The target is a YARHG domain-containing protein from Methyloligella.

Target sequence: MRLSATILGLGLAFGGAALSATPAAAYTCGELWWLRNQIYHANGYCFKTRNAINTFGNAGCLYDNANSMPMSTTDRDAVATIKQQERYQGCR

Starting design, an 87-residue minibinder and the first current lead: SEEEKKIIEDFKKYIEKGKGKSLSEIKKLAEEFVKKYSDAPKLREVIGKYFAEIIKEEMKKPKPSKDLAYILLAMILVIQDALAKQQ

Structure prediction before any mutation:
């Protein structure tokens, strides 16, 4: 009979309800989101979401479609890597 | 704590060293930093709390730097690799 043990399997050391959450906040979805979009911003992306426009602005942007941005191989690889980290951490 | 303050001070030096460098060079700097501290979970905890402050300070600039994005990304990757090796 260890019903509570399965959920918390832990005192507080486990952080059961937020198993991978709070200490992993080190690389939260928000920070990964910022890293990826800072690269887009530097390449002249015209953001479409309110959050991105509020964060980075669209002044002087050049490209409405991320697929049409002339990103360097380094920038494309960095974005792909960040997206992989976002998937690894369960970001949307 | 005194250990956390030292980690943050060294991390600030890492950031300055990484400015203007290629991603591969920055990754080497991050590897040296992480190797100096044998406790990857502790590094992730301390540096992660500091990431948000770094981003907030960068956003005060008229045009945030792509260099900083690479510098932070490199550290994320190297710490993640170190965590995987420690199991």
């Amino acid at each position: 009979m260890r019903l509570s043990a399965t959920i918390l399997g832990l005192g507080l050391a486990f952080g059961g309800a937020a198993l991978s959450a709070t200490p992993a906040a080190a690389y939260t979805c928000g920070e990964l989101w910022w890293l990826r979009n800072q690269i887009y911003h530097a390449n002249g992306y015209c953001f479409k979401t309110r959050n991105a426009i509020n964060t980075f602005g669209n002044a002087g942007c050049l490209y409405d479609n991320a697929n049409s941005m002339p990103m360097s191989t380094t920038d494309r690889d960095a974005v792909a890597t960040i997206k992989q980290q976002e998937r690894y951490q369960g970001c949307r | 704590s005194e250990e956390e303050k030292k980690i943050i001070e060294d991390f600030k030096k890492y950031i300055e060293k990484g400015k203007g460098k290629s991603l591969s060079e920055i990754k080497k700097l991050a590897e040296e930093f992480v190797k100096k501290y044998s406790d990857a979970p502790k590094l992730r905890e301390v540096i992660g709390k500091y990431f948000a402050e770094i981003i907030k300070e960068e956003m005060k600039k008229p045009k945030p730097s792509k260099d900083l994005a690479y510098i932070l990304l490199a550290m994320i990757l190297v710490i993640q690799d170190a965590l995987a090796k420690q199991q």

Every structure here is a computed model, and whether each change helped or hurt binding is likewise a computational prediction that no measurement has confirmed.

The first candidate carried p.Leu77Ser. After this substitution, the binder was predicted to show a large loss in affinity relative to the current lead. Leu77, in the binder's helix 4, had rested against the target's Thr81 and Gln85. Ser77 held no lasting contact, and the binder settled in a shifted pose. Arg44 gained a salt bridge with the target's Glu31, yet that did not make up the difference. Serine is probably too small and polar to replace leucine here. The lead stayed as it was.

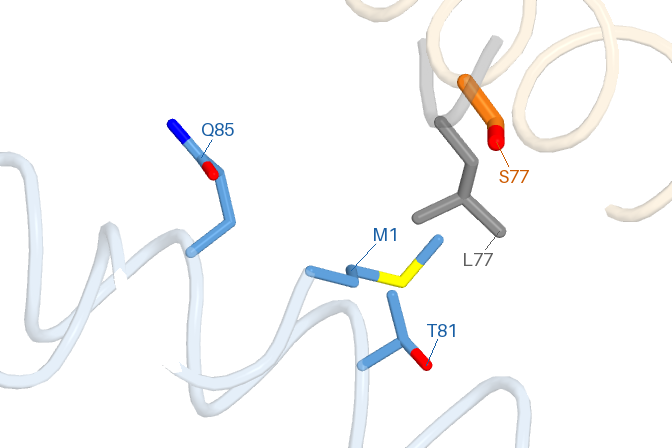
p.Leu77Ser beside the target's Met1, Thr81 and Gln85, with the old side chain in gray, the new one in orange and the target in blue. The close-ups each come from a single predicted structure, whose polar contacts are dashed; a bond that most other predictions lack is treated as absent in the text.

Next came p.Met59Gln, in helix 3. Scoring it suggested better binding to the target, so it was carried forward. Met59 had lain against the target's Trp34, Thr55 and Phe56; Gln59 made only light contact with Trp34 and Thr55. Nearby, the binder's Phe51 moved from Tyr27 to Leu35, Pro64 reached His41, and the backbone of Ser65 formed a hydrogen bond to Gln38. A polar side chain evidently could be tolerated here, but these contacts don't clearly explain the gain.

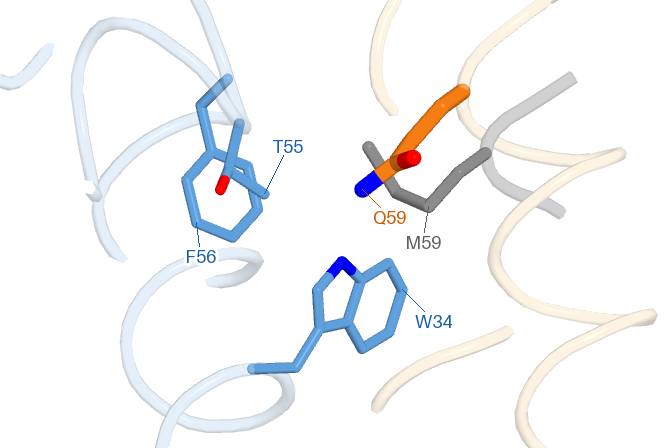
p.Met59Gln near the target's Trp34, Thr55 and Phe56.

The following candidate combined p.Phe51Ile, p.Leu68Ile and p.Tyr70Ile. Upon these substitutions, the complex with the target was predicted to form more readily, and all three joined the current lead. In helix 3, Ile51 lost Phe51's contacts with Glu31 and Leu35. In helix 4, residue 68 made only slight contact before and after. Tyr70 had hydrogen bonded to Asp75 and to the backbone of Thr74 and Asp75; Ile70 kept only nonpolar contact with Thr74 and Asp75. Lys66 also lost its salt bridge with Asp75. Against those losses, Glu58 gained a hydrogen bond to Gln38, and Gln59 gained one to Trp34. Those new bonds may have helped, but the trio can't be split to assign credit.

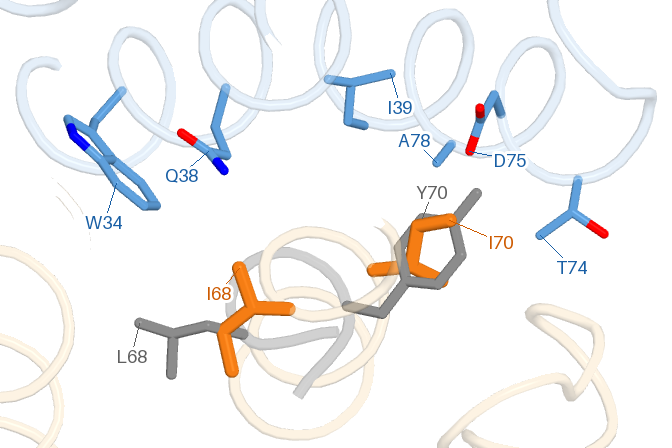
p.Tyr70Ile and p.Leu68Ile, with the target's Trp34, Gln38, Ile39, Thr74, Asp75 and Ala78.

Another trio followed: p.Lys21Tyr, p.Ile70Met and p.Leu77Ala. In this variant, the interaction with the target was predicted to be greatly weakened, and the lead was kept. Lys21, in a loop, had only brushed Thr74, while Ile70 touched Thr74 and Asp75 and Leu77 touched Gln85. The new model was too uncertain to say what replaced those contacts. Alanine's smaller side chain at 77 may have contributed, but the three effects can't be separated.

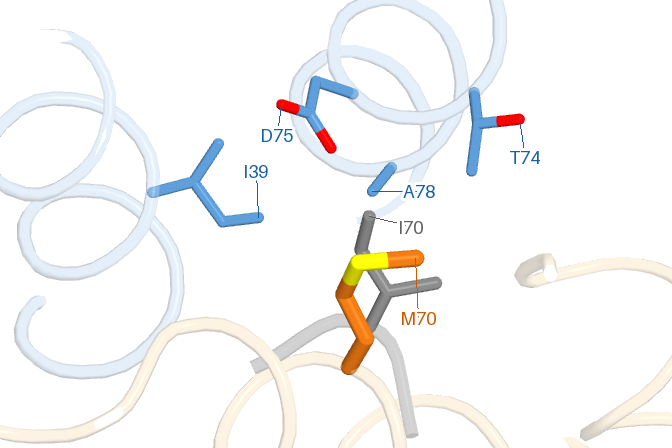
p.Ile70Met near the target's Ile39, Thr74, Asp75 and Ala78.

Then p.Arg44Leu was tried alone, in helix 3. Versus the current lead, this variant was predicted to be much the weaker binder, and it was dropped. Arg44's side chain had hydrogen bonded to the backbone of the target's Ala25 while lying against Ala26. Leu44 kept the Ala26 contact but, being nonpolar, could not keep the hydrogen bond, a likely part of the cost. The bond between Gln59 and Trp34 disappeared too.

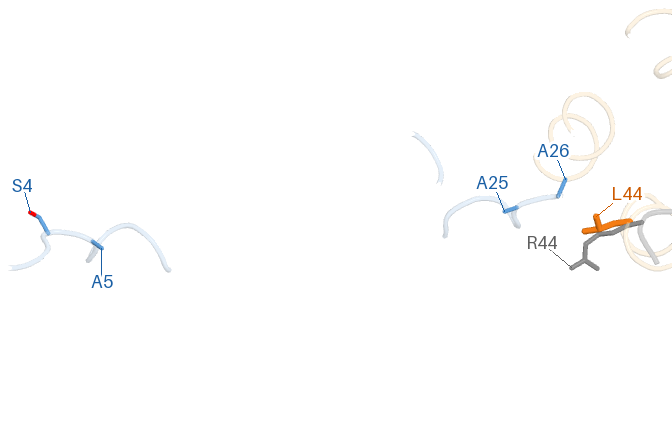
p.Arg44Leu near the target's Ser4, Ala5, Ala25 and Ala26.

The next candidate carried p.Pro64Asn, in the loop before helix 4. With this substitution, its affinity for the target was predicted to fall sharply, so Pro64 stayed. Proline had made nonpolar contact with the target's His41 and Ala42, and asparagine only grazed them. Glu58 and Gln59 also lost their hydrogen bonds to Gln38 and Trp34. The polar side chain was probably a poorer match for Ala42.

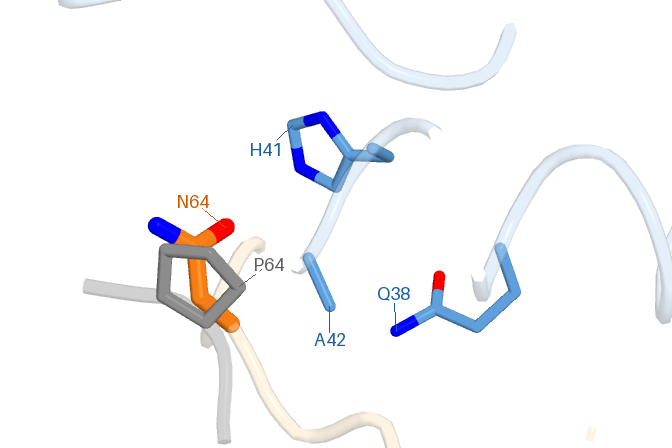
p.Pro64Asn near the target's Gln38, His41 and Ala42.

A three-part candidate came next: p.Pro64Ala, p.Ser65Asp and p.Ile70Lys. After these substitutions, the binder was predicted to show about the same affinity as the current lead, which was left unchanged. Ala64 kept the contacts with His41 and Ala42, and the backbone of Asp65 kept its hydrogen bond to Gln38. Lys70 still met Thr74, exchanged nonpolar contact with Asp75 for a salt bridge, and reached Ala78. The opposite charges plausibly helped lysine fit, but only the combined effect is known.

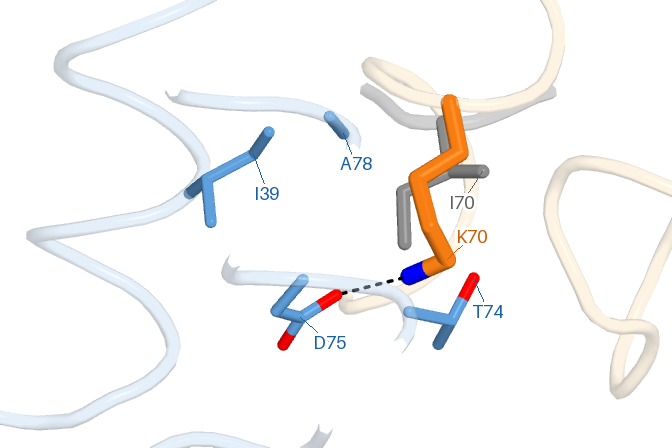
p.Ile70Lys near the target's Ile39, Thr74, Asp75 and Ala78.

The next substitution was p.Ala69Met, in helix 4. Scoring it suggested far poorer binding to the target, and the lead held. Ala69 had sat against the target's Leu35, Gln38 and Ile39. The model with methionine was not reliable enough to show new contacts. Methionine is much larger than alanine, so crowding is a reasonable inference.

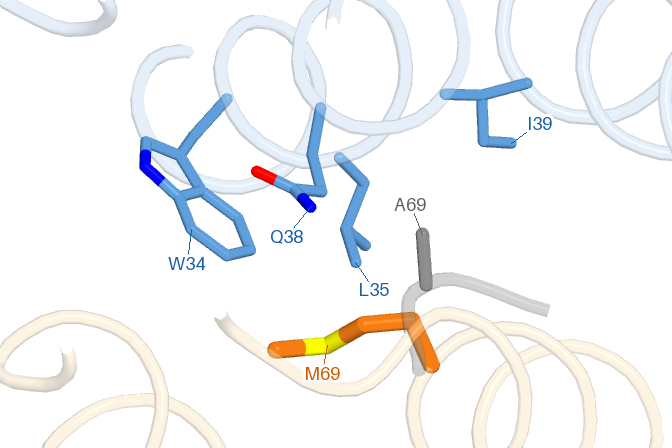
p.Ala69Met near the target's Trp34, Leu35, Gln38 and Ile39.

A subtler candidate exchanged one aliphatic side chain for another: p.Ile55Leu, in helix 3. Upon this substitution, the complex was predicted to form far less readily, so Ile55 remained. Leu55 kept contact with the target's Trp34 and even added Glu31. Elsewhere, though, Glu58 lost its contacts with Gln38, and Gln59 lost its hydrogen bond to Trp34. The two side chains match in size and polarity, so the local contacts don't explain the size of the drop.

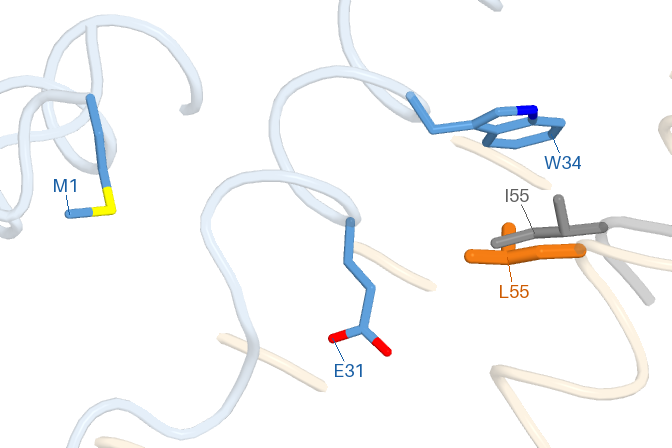
p.Ile55Leu near the target's Met1, Glu31 and Trp34.

Helix 4 was changed again with p.Leu72Phe. In this variant, the interaction with the target was predicted to be greatly weakened, and the substitution was not kept. Both leucine and phenylalanine touched the target's Leu35, so the direct contact survived. The bonds from Glu58 to Gln38 and from Gln59 to Trp34 did not. The bulkier aromatic ring may have disturbed the neighboring fit.

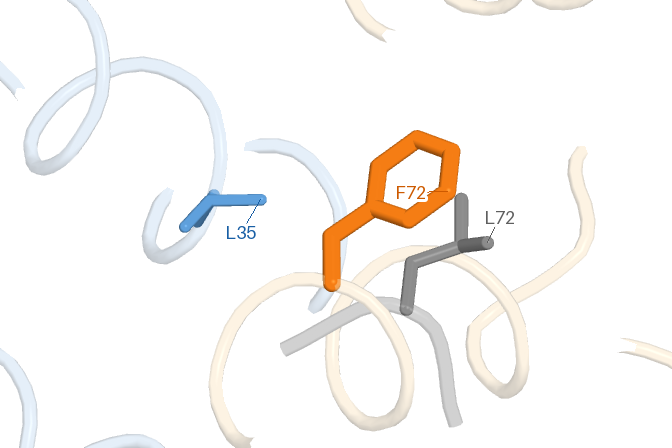
p.Leu72Phe beside the target's Leu35.

Position 70 returned alone with p.Ile70Val. Versus the current lead, this variant was predicted to be the stronger binder, and it became the new lead. Val70 kept the contact with the target's Thr74 and exchanged Asp75 for Ala78, while the binder's Leu23 gained contact with Asp77. Valine is slightly smaller than isoleucine, and that trim may have suited the space better.

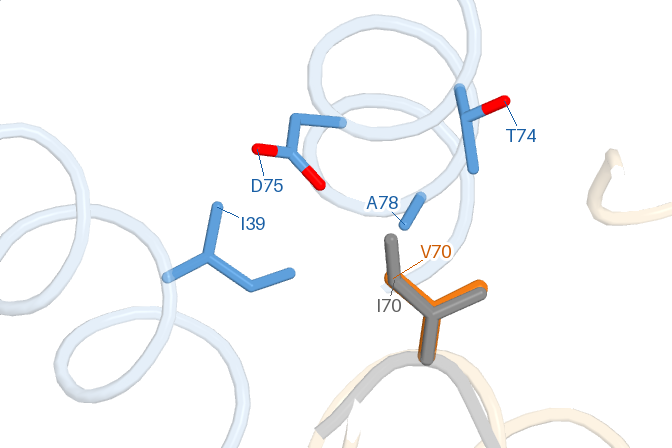
p.Ile70Val near the target's Ile39, Thr74, Asp75 and Ala78.

The next candidate carried p.Leu23Phe, in helix 2. With phenylalanine there, the binder's affinity for the target was predicted to fall sharply, so Leu23 stayed. Leu23 had touched only Asp77; Phe23 touched Asp77, Ala78 and Thr81. Despite that larger local contact, Glu58 let go of Gln38, and Gln59 lost its hydrogen bond to Trp34. The added bulk probably came at the expense of the fit elsewhere.

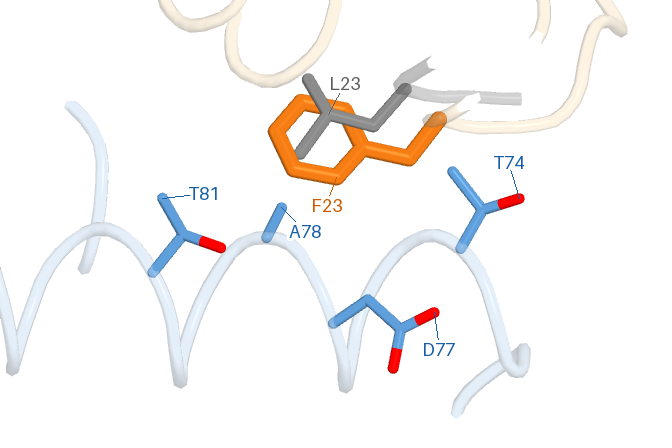
p.Leu23Phe near the target's Thr74, Asp77, Ala78 and Thr81.

Then p.Leu23Phe was joined by p.Arg44Gln and p.Leu77Asp. After these substitutions, the binder was predicted to show a large loss in affinity relative to the current lead, which stood. Phe23 spread across Thr74, Asp77, Ala78 and Thr81. Gln44 still hydrogen bonded to the target's backbone, now at Ala24, and Asp77 of the binder touched Thr81 instead of Gln85. The whole pose shifted, and the bonds to Gln38 and Trp34 were lost again. Phe23 had already looked costly alone; the shares of the other two are unknown.

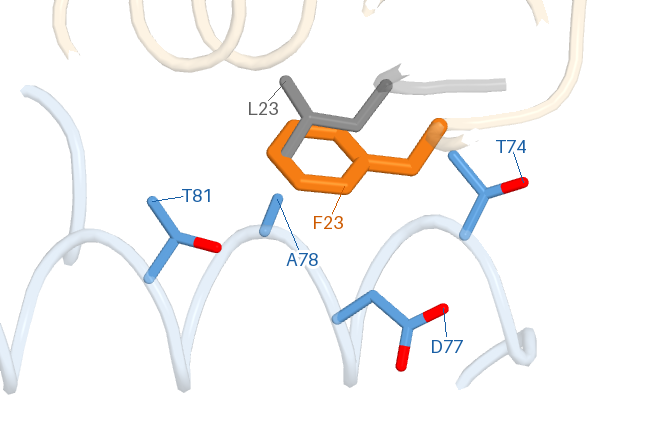
p.Leu23Phe, in the candidate with p.Arg44Gln and p.Leu77Asp, near the target's Thr74, Asp77, Ala78 and Thr81.

Another aliphatic exchange followed, p.Leu73Ile in helix 4. Scoring it suggested far poorer binding to the target, and it was set aside. Leu73 had touched the target's Leu35, Ala78, Thr81 and Ile82, whereas Ile73 touched only Ile82. Losing that much nonpolar contact likely contributed, along with the lost bonds from Glu58 and Gln59.

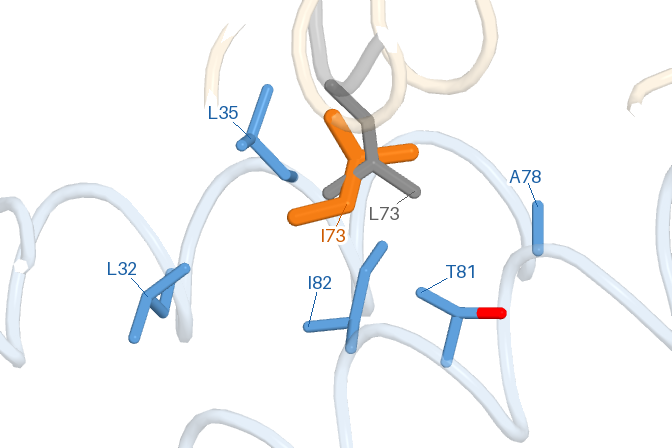
p.Leu73Ile near the target's Leu32, Leu35, Ala78, Thr81 and Ile82.

The next trio was p.Arg44Gln, p.Ala69Thr and p.Val70Ile. Upon these substitutions, the complex was predicted to form far less readily, and the lead was unchanged. Gln44 only skimmed Ala25 and Ala26, without arginine's hydrogen bond. Thr69 kept Leu35 and Ile39 but lost Gln38, and Ile70 lost its contact with Thr74. Weaker contact at all three positions fits the result, without showing which mattered most.

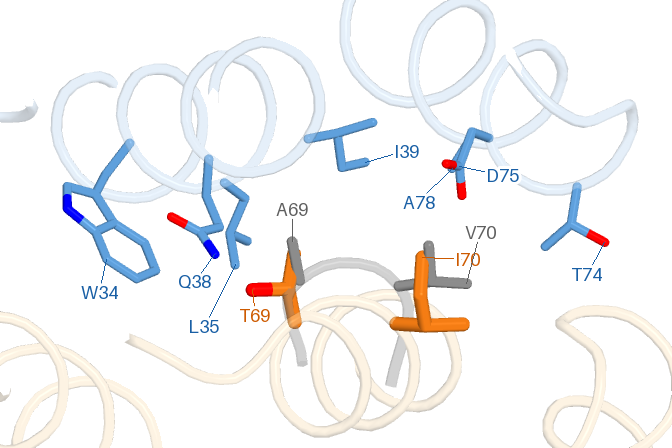
p.Ala69Thr and p.Val70Ile, with the target's Trp34, Leu35, Gln38, Ile39, Thr74, Asp75 and Ala78.

Three substitutions came together again: p.Glu58Gln, p.Val70Ile and p.Leu73Ile. In this variant, the interaction with the target was predicted to be greatly weakened, so none was adopted. Gln58 kept Trp34 but lost Gln38, Ile70 kept Thr74 and Ala78, and Ile73 kept only Thr81 and Ile82. The pose shifted, and Arg44 lost its contacts with Ala25 and Ala26. Ile73 had looked harmful alone and probably was here; the rest can't be apportioned.

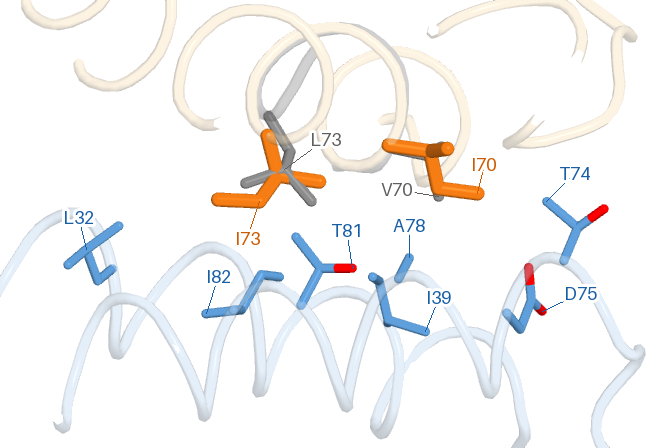
p.Leu73Ile and p.Val70Ile, with the target's Leu32, Ile39, Thr74, Asp75, Ala78, Thr81 and Ile82.

A small change came next, p.Gly48Ala in helix 3. Versus the current lead, this variant was predicted to be the weaker binder, and glycine was retained. Gly48 had no lasting contact with the target, and Ala48 only grazed Tyr27. Meanwhile Arg44 lost its hydrogen bond to Ala25's backbone, Leu73 lost Leu35, and Ile79 lost Ala26. Even alanine's small side chain may have been too much here.

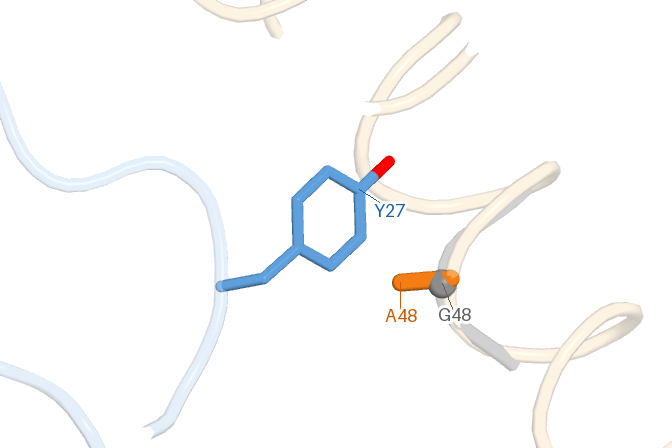
p.Gly48Ala beside the target's Tyr27.

The last candidate combined p.Leu23Phe, p.Arg44Gln and p.Ala69Thr. With all three, the binder's affinity for the target was predicted to fall sharply, and the lead was kept. The model was too uncertain to trace new contacts to Asp77, the Ala25–Ala26 stretch or the Leu35–Ile39 surface. Phe23 had been unfavorable alone, but this result doesn't isolate the other two.

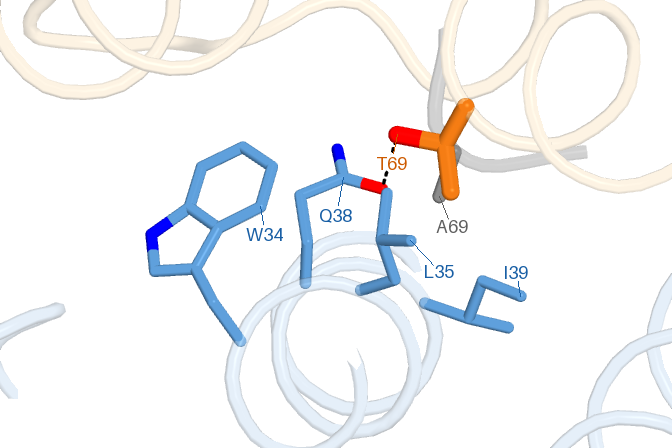
p.Ala69Thr near the target's Trp34, Leu35, Gln38 and Ile39.

The best design overall was therefore the lead set by p.Ile70Val. It differs from the start by p.Phe51Ile, p.Met59Gln, p.Leu68Ile and p.Tyr70Val, and is predicted to bind far better.

Final design: SEEEKKIIEDFKKYIEKGKGKSLSEIKKLAEEFVKKYSDAPKLREVIGKYIAEIIKEEQKKPKPSKDIAVILLAMILVIQDALAKQQ

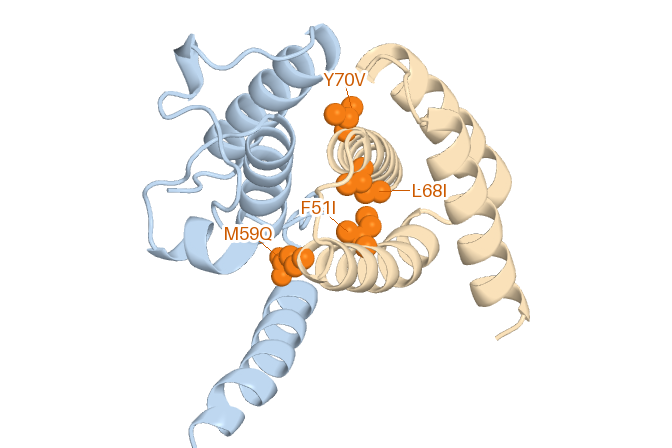
The whole final complex, with the target in pale blue, the binder in pale orange and the side chains that differ from the start as orange spheres.

What does this target want from a binder? The predictions favor a closely fitted nonpolar face on helix 4. Leucine is preferred at 72 and 73, meeting the target's Leu35 and, from 73, also Ala78, Thr81 and Ile82. Leucine also suits 77, where serine alone was costly; alanine and aspartate failed only in combinations. Position 69 favors small alanine over methionine, with threonine doubtful because it was never tried alone. At 70, valine beat isoleucine directly, while lysine was tolerated within a trio.

Around that face, polar groups matter. Arg44 is favored over leucine for its hydrogen bond to the target's backbone, and glutamine there remains unproven. Glu58 and Gln59 bond to Gln38 and Trp34, and those links vanished in many of the weaker candidates, though that may be a symptom rather than a cause. Isoleucine at 55, glycine at 48 and leucine at 23 are best left alone. At 64, proline is favored over asparagine, and alanine may serve. Above all, avoid judging a substitution by its own contacts: Phe23 gained several and still looked much worse.